# Designing a minibinder against a Pinctada thyroglobulin type-1 domain protein

The target is a thyroglobulin type-1 domain-containing protein from Pinctada.

Target sequence: MKVLAVMFIVGFAAAYAETCQEKKDRMLAEVKRGPNGMLPMGFHTPTCLKDGSYAPVQCMEAGCSCVSAEGVDLIPWRRVNGEMNCLCIRIKHETAGLMGAEHNCDPQTGNYLPRQCKGSMCYCVDPRGKQLGDAVPRQDSNMLDC

Starting binder sequence: MSLGDLDELPKTKEEAKEYLRQILEYIMSRGVDEEFDSEEELINAVVAIYKAMPYNVAIANEEDLDEAERFSKETLKELAKEVYEELK

Predicted structure:
């Protein structure tokens, strides 16, 4: 009577995603160290937040990618030649599907583009989304000098 | 060491210089420094990677992102050049 329910639960719970912290811990546990416990040249682990999720920016060598909290690429790895903070693209991803959510992100860096709008108002921002100067009505947004 | 090992925002130029050193040593250990057209482009990339780390730390610590910008881009470039001269 309940055997089918148990099998059903097991079948739906088969996929267990490793968090950023779990991956980092596993990589450190599995790495083959040299004499005196030295890590191999070029060894690299993901950058995790305190809650164990992936930090927005993942850097390796001279390039970075933007990722979701689960580590899925939002902007594929690229060589950096300027600021790449991934703050806009990450929040845009996290708020996808929410009514009224609006983020104008650079598709190459994940930074906030200079002009943003929220509801009936628009304003200038720095690359991290911090407002610069006063907001104006959306109908006047072409008058902003960002 | 990995780029994600740091738990606190750099508060002194010495701490910032140490982050820049770790980044540059990592890049050089991978041989990637040879792929840049000039020293200036390498330094710009090192500074760009540095600036990503304070944002991660500030988010994790629920701090104001302005605290992640304690050092100017020009200051970071100067420190990165110092590190490069010490390593090459």
């Amino acid at each position: 009577m309940k055997v089918l329910a148990v099998m059903f639960i097991v079948g739906f719970a088969a996929a267990y995603a490793e968090t950023c912290q779990e991956k980092k811990d596993r990589m450190l546990a599995e790495v083959k160290r040299g004499p005196n416990g030295m890590l191999p040249m070029g060894f690299h682990t993901p950058t995790c937040l305190k809650d164990g999720s992936y930090a927005p920016v993942q850097c390796m060598e001279a390039g970075c990618s933007c990722v979701s909290a689960e580590g899925v690429d939002l902007i594929p790895w690229r060589r950096v030649n300027g600021e790449m903070n991934c703050l806009c693209i990450r929040i845009k991803h996290e708020t996808a599907g929410l009514m009224g959510a609006e983020h104008n992100c650079d598709p190459q860096t994940g930074n906030y583009l200079p002009r943003q709008c929220k509801g009936s108002m628009c304003y200038c921002v720095d690359p991290r989304g911090k407002q610069l100067g006063d907001a104006v009505p959306r109908q006047d947004s072409n008058m902003l000098d960002c | 060491m990995s780029l994600g090992d740091l738990d606190e925002l750099p508060k002194t130029k010495e701490e910032a210089k140490e982050y820049l050193r770790q980044i540059l040593e990592y890049i050089m250990s991978r041989g990637v420094d040879e792929e840049f057209d000039s020293e200036e482009e390498l330094i710009n990339a090192v500074v760009a990677i540095y600036k990503a780390m304070p944002y991660n730390v500030a988010i994790a610590n629920e701090e104001d992102l302005d605290e992640a910008e304690r050092f100017s881009k020009e200051t970071l470039k100067e420190l990165a050049k110092e590190v490069y001269e010490e390593l090459k």

Every structure here is modelled, and every verdict on binding is a prediction drawn from those models, not a measurement.

## Helices 1 and 2 and the N-terminal loop

Binder N56, in helix 2, rests against target A55. Will N56D let the binder engage the target more strongly? No, it is predicted to bind far less strongly, and the starting design remains the incumbent. No reliable bound arrangement emerges, so the cause is uncertain, but a negative charge may be hard to accommodate against this nonpolar side chain.

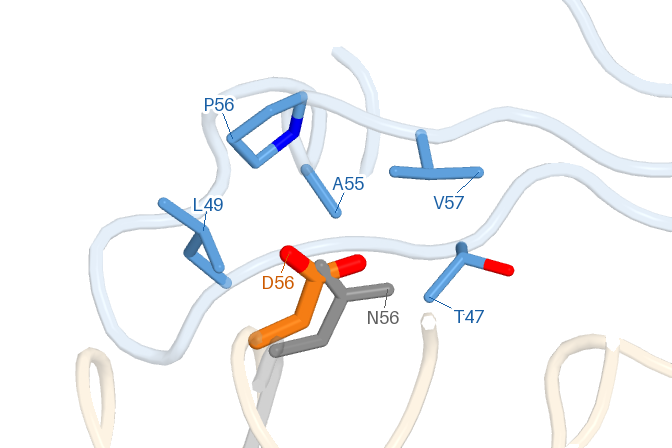
N56D near target T47, L49, A55, P56 and V57, with the old side chain gray, the new one orange and target residues blue. Here and below, any dashes link polar atoms that lie close in one sampled model; only those that persist from model to model count as bonds in the text.

Binder G4, in the N-terminal loop, only grazes target K24 and T47. Suppose someone swapped in G4Y: would that be an upgrade for binding? Yes, a predicted upgrade, and it becomes the incumbent. The tyrosine lies against target C59, and binder I59 gains contact with target P56. The ring probably covers surface that glycine cannot reach.

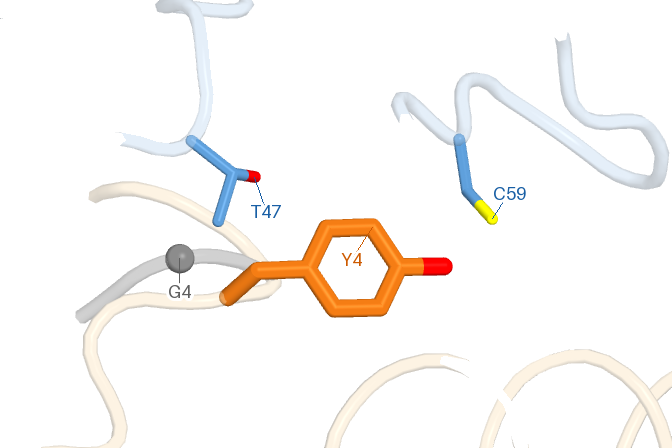
G4Y with target T47 and C59.

Binder R30, in helix 1, leans on target E61 and forms a salt bridge with it. Is R30F harmful or helpful to the complex? Harmful, by prediction. The phenylalanine meets target G42 and E61, and binder M53 reaches target C59, but this packing apparently cannot replace the charge pair.

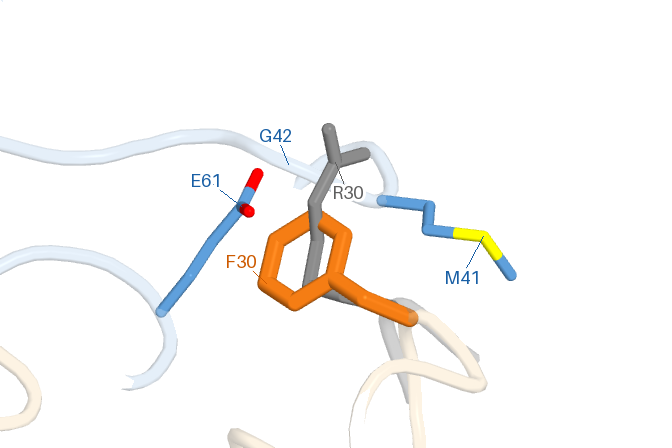
R30F with target M41, G42 and E61.

## Around target E61, A62 and N81

Binder I49, in helix 2, sits against target C59, A62 and V80. Will I49T strengthen engagement? No, predicted binding is weaker, and the model cannot place the binder with confidence. Threonine is probably too small and polar for this hydrophobic patch.

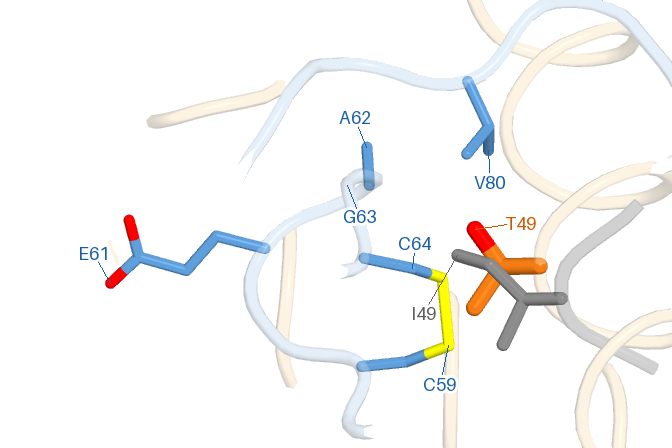
I49T with target C59, E61, A62, G63, C64 and V80.

Binder V32, in the loop after helix 1, touches target E61. Would swapping in V32N be an upgrade? No, the model calls it a downgrade. Asparagine keeps the contact and hydrogen-bonds to E61, while binder E35 adds a backbone hydrogen bond with target R79. The contacts do not explain the decline, though new hydrogen bonds may not repay the cost of shedding water.

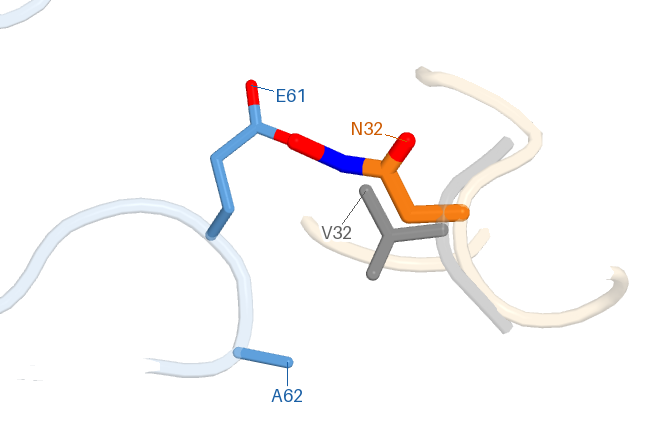
V32N with target E61 and A62.

Binder N44, in helix 2, just brushes target N81. Is N44H harmful or helpful? It is predicted to be harmful. Histidine settles against N81 and hydrogen-bonds to its backbone, so the contacts again offer no reason for the loss.

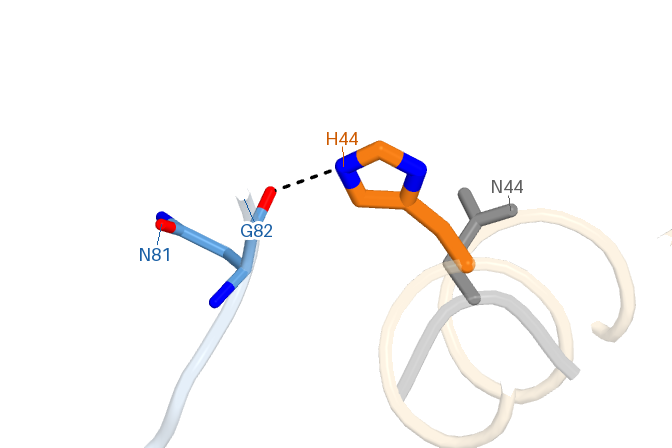
N44H with target N81 and G82.

## The end of helix 2 and the loop beyond

Binder E62, in the loop between helices 2 and 3, makes no lasting contact with the target. Will E62D let the binder engage more strongly? Yes, far more strongly in the prediction, and this design becomes the incumbent. Aspartate makes no steady contact either, but binder Y55 now meets target M84 and binder L65 meets target R128. The effect seems indirect: the shorter side chain may settle the loop and reposition the neighboring helices.

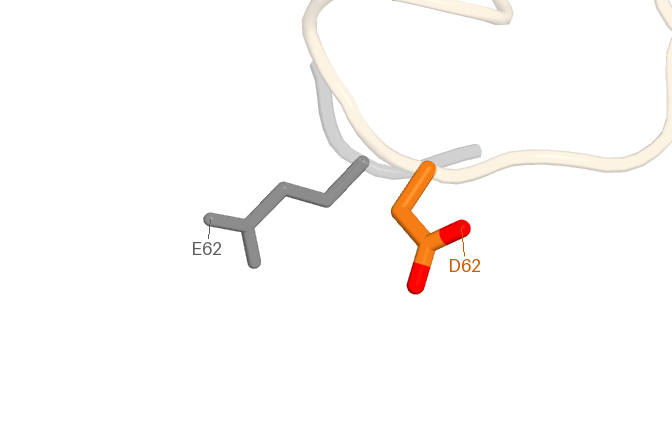
E62D, with no target residue close enough to draw.

Binder M53, in helix 2, has no steady target contact in this incumbent. Suppose the mutation is M53Q: is that an upgrade? No, it is a large predicted downgrade. Glutamine also stays clear of the target, while binder A60 loses its hold on target L49. That suggests a shift along the helix, but the contacts leave the size of the drop unexplained.

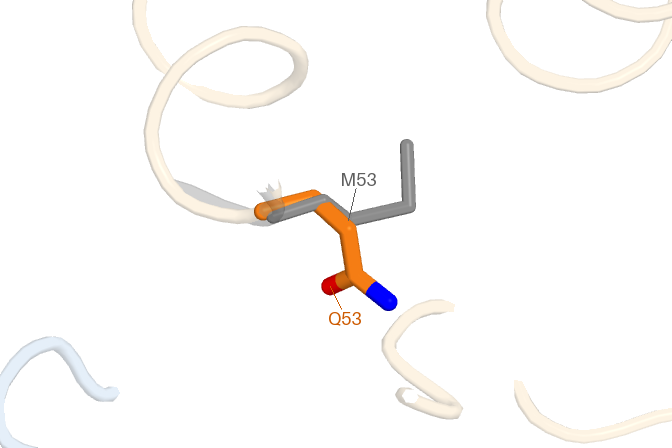
M53Q, with no target residue close enough to draw.

Binder A60, at the end of helix 2, nestles against target L49. Is A60G harmful or helpful? Very harmful, the model predicts. Glycine scarcely reaches L49, and binder Y55 leaves target M84. Binder Y4 gains contact with target H44 and C59 and a hydrogen bond to the E61 backbone, to no avail. Removing the methyl group probably both costs packing and loosens the helix.

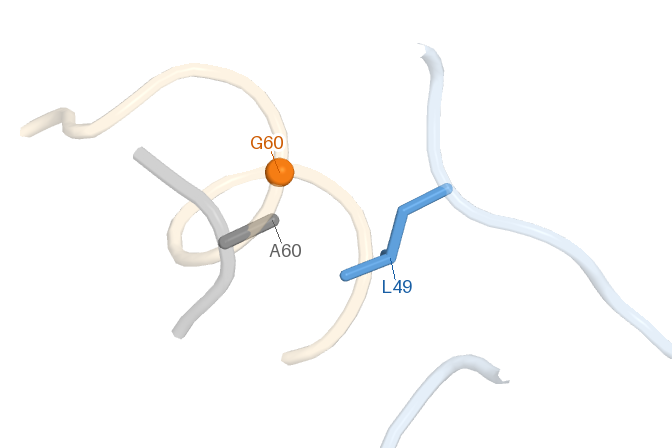
A60G with target L49.

Binder I59, also in helix 2, contacts target P56 and L87. Will I59L tighten engagement? No, predicted binding is far weaker. Leucine keeps P56 but misses L87, and binder Y4 and Y55 shift as they did with A60G. The two side chains are equal in size and similarly hydrophobic, so the position of the branch likely matters.

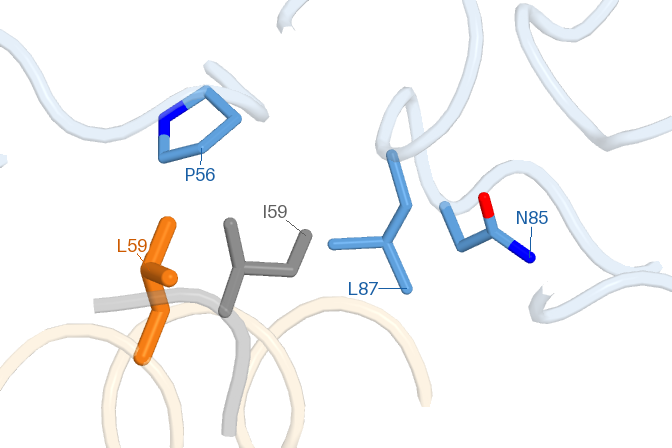
I59L with target P56, N85 and L87.

## The loop after helix 1 and the middle of helix 2

Binder F36, in the loop after helix 1, lies against target A62 and R79. Would F36L be an upgrade? No, a steep downgrade is predicted. Leucine retains only R79. Binder I27 and A48 lose target A62 and G82, respectively, and binder E41 replaces E35 in the salt bridge to R79. Despite gains farther away, the smaller side chain seems unable to hold this region in place.

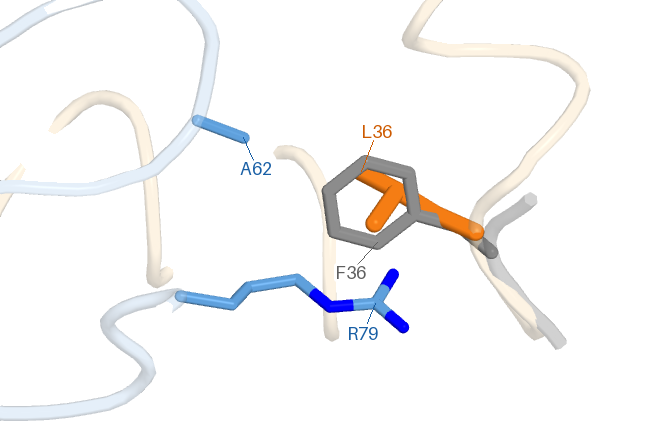
F36L with target A62 and R79.

Binder P54, in helix 2, has no persistent target contact. Is P54S harmful or helpful? Helpful, by prediction, and it becomes the incumbent. Serine makes no steady contact itself, but binder Y4 now lies on target C59 and M60 and hydrogen-bonds to the E61 backbone. Binder Y26 gives up M60, while I27 and R30 pack less against E61. Replacing proline may let the helix relax, though the contacts cannot establish that.

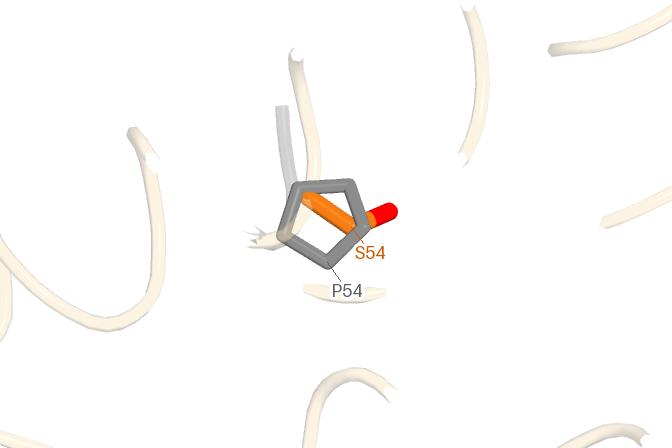
P54S, with no target residue close enough to draw.

Binder F36 still spans target A62 and R79. Will F36Y let the binder engage more strongly? No, less strongly in the model. Tyrosine keeps A62 but loses R79, perhaps because its hydroxyl displaces the ring. Both replacements give up part of what phenylalanine touches, which suggests a close fit.

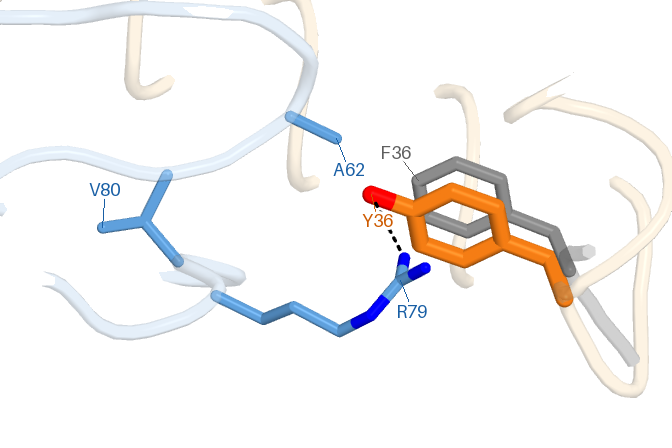
F36Y with target A62, R79 and V80.

In the current incumbent, binder M53 rests on target T47 and C59. Would M53Q be an upgrade here? No, it is predicted to be more of a wash, and methionine stays. Glutamine only skims those residues, while binder A60 regains target L49, which may compensate. The same mutation was very costly earlier, so its effect appears to depend on the rest of the design.

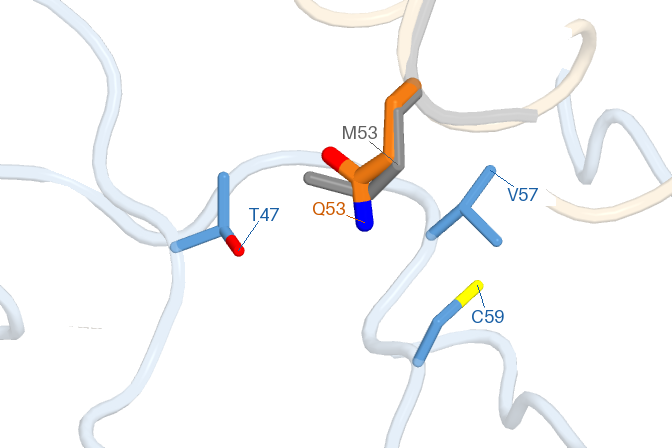
M53Q with target T47, V57 and C59.

## Helix 3 and the hydrophobic face of helix 2

Binder D66, in helix 3, forms a salt bridge with target K130. Is D66T harmful or helpful? Neither: it is roughly neutral in the prediction and is not kept. Threonine has no steady target contact, and binder A60 again picks up target L49. The bridge may be worth little, or the regained packing may offset its loss.

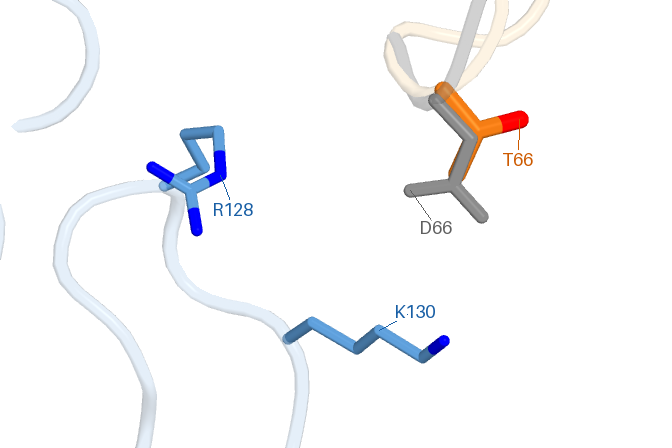
D66T with target R128 and K130.

Binder E69, in helix 3, presses against target R128 and forms a salt bridge with it, while lying near the like-charged target E83. Will E69Q strengthen engagement? No, predicted binding is about as strong, and glutamate stays. Glutamine keeps the packing and hydrogen-bonds to R128. Losing both an attraction and a repulsion plausibly evens out.

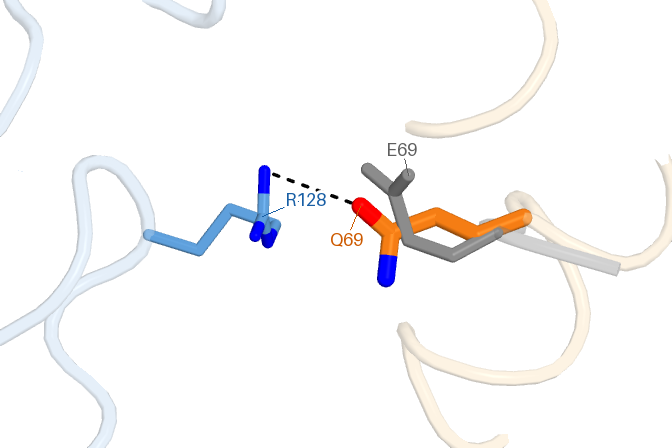
E69Q with target R128.

Binder I49, in helix 2, now contacts target C59 and A62. Suppose someone swapped in I49S: would that be an upgrade? No, it is a large predicted downgrade. Serine hardly reaches target A62 and V80. Binder Y4 loses its hydrogen bond to target E61, and binder K51 its salt bridge to target E83, although binder S2 and R30 gain contacts. As with threonine, a small polar side chain probably leaves the hydrophobic patch unfilled.

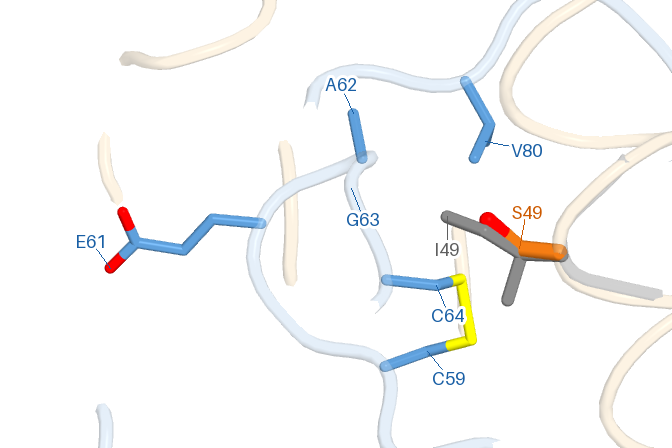
I49S with target C59, E61, A62, G63, C64 and V80.

## What this target wants from a binder

The best design carries G4Y, E62D and P54S. It is predicted to bind far better than the starting design, with a confidently modelled interface.

Final binder sequence: MSLYDLDELPKTKEEAKEYLRQILEYIMSRGVDEEFDSEEELINAVVAIYKAMSYNVAIANDEDLDEAERFSKETLKELAKEVYEELK

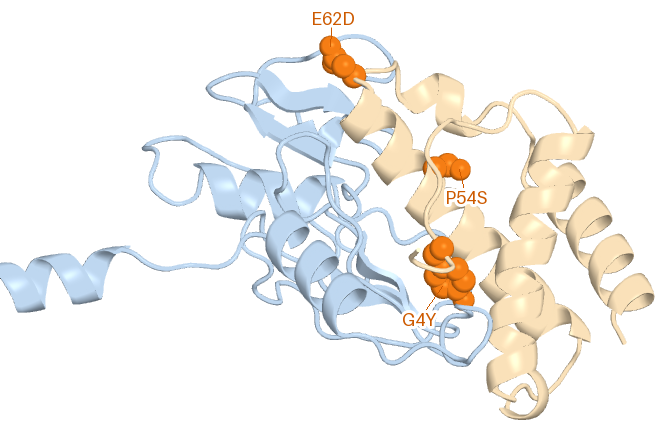
The final complex, with the target pale blue, the binder pale orange and side chains that differ from the start as orange spheres.

The predictions favor closely fitted hydrophobic side chains on the binder: I49 against target C59 and A62, F36 across target A62 and R79, and I59 against target L49 and P56. They also favor tyrosine at binder position 4, covering target C59 and M60, and arginine at 30, paired with target E61. Neutral asparagine is preferred to aspartate at binder position 56, beside target A55 and V57, and alanine to glycine at 60.

Binder D62 and S54 are favored without steady target contacts, probably through their effect on the binder's shape. The charges at binder positions 66 and 69 each appear dispensable, while the value of M53 depends on context.

The predictions argue against small polar residues at binder position 49, and against even conservative swaps such as F36L, F36Y and I59L. Nor do they reward every new hydrogen bond: V32N and N44H both add bonding to the target yet weaken predicted binding.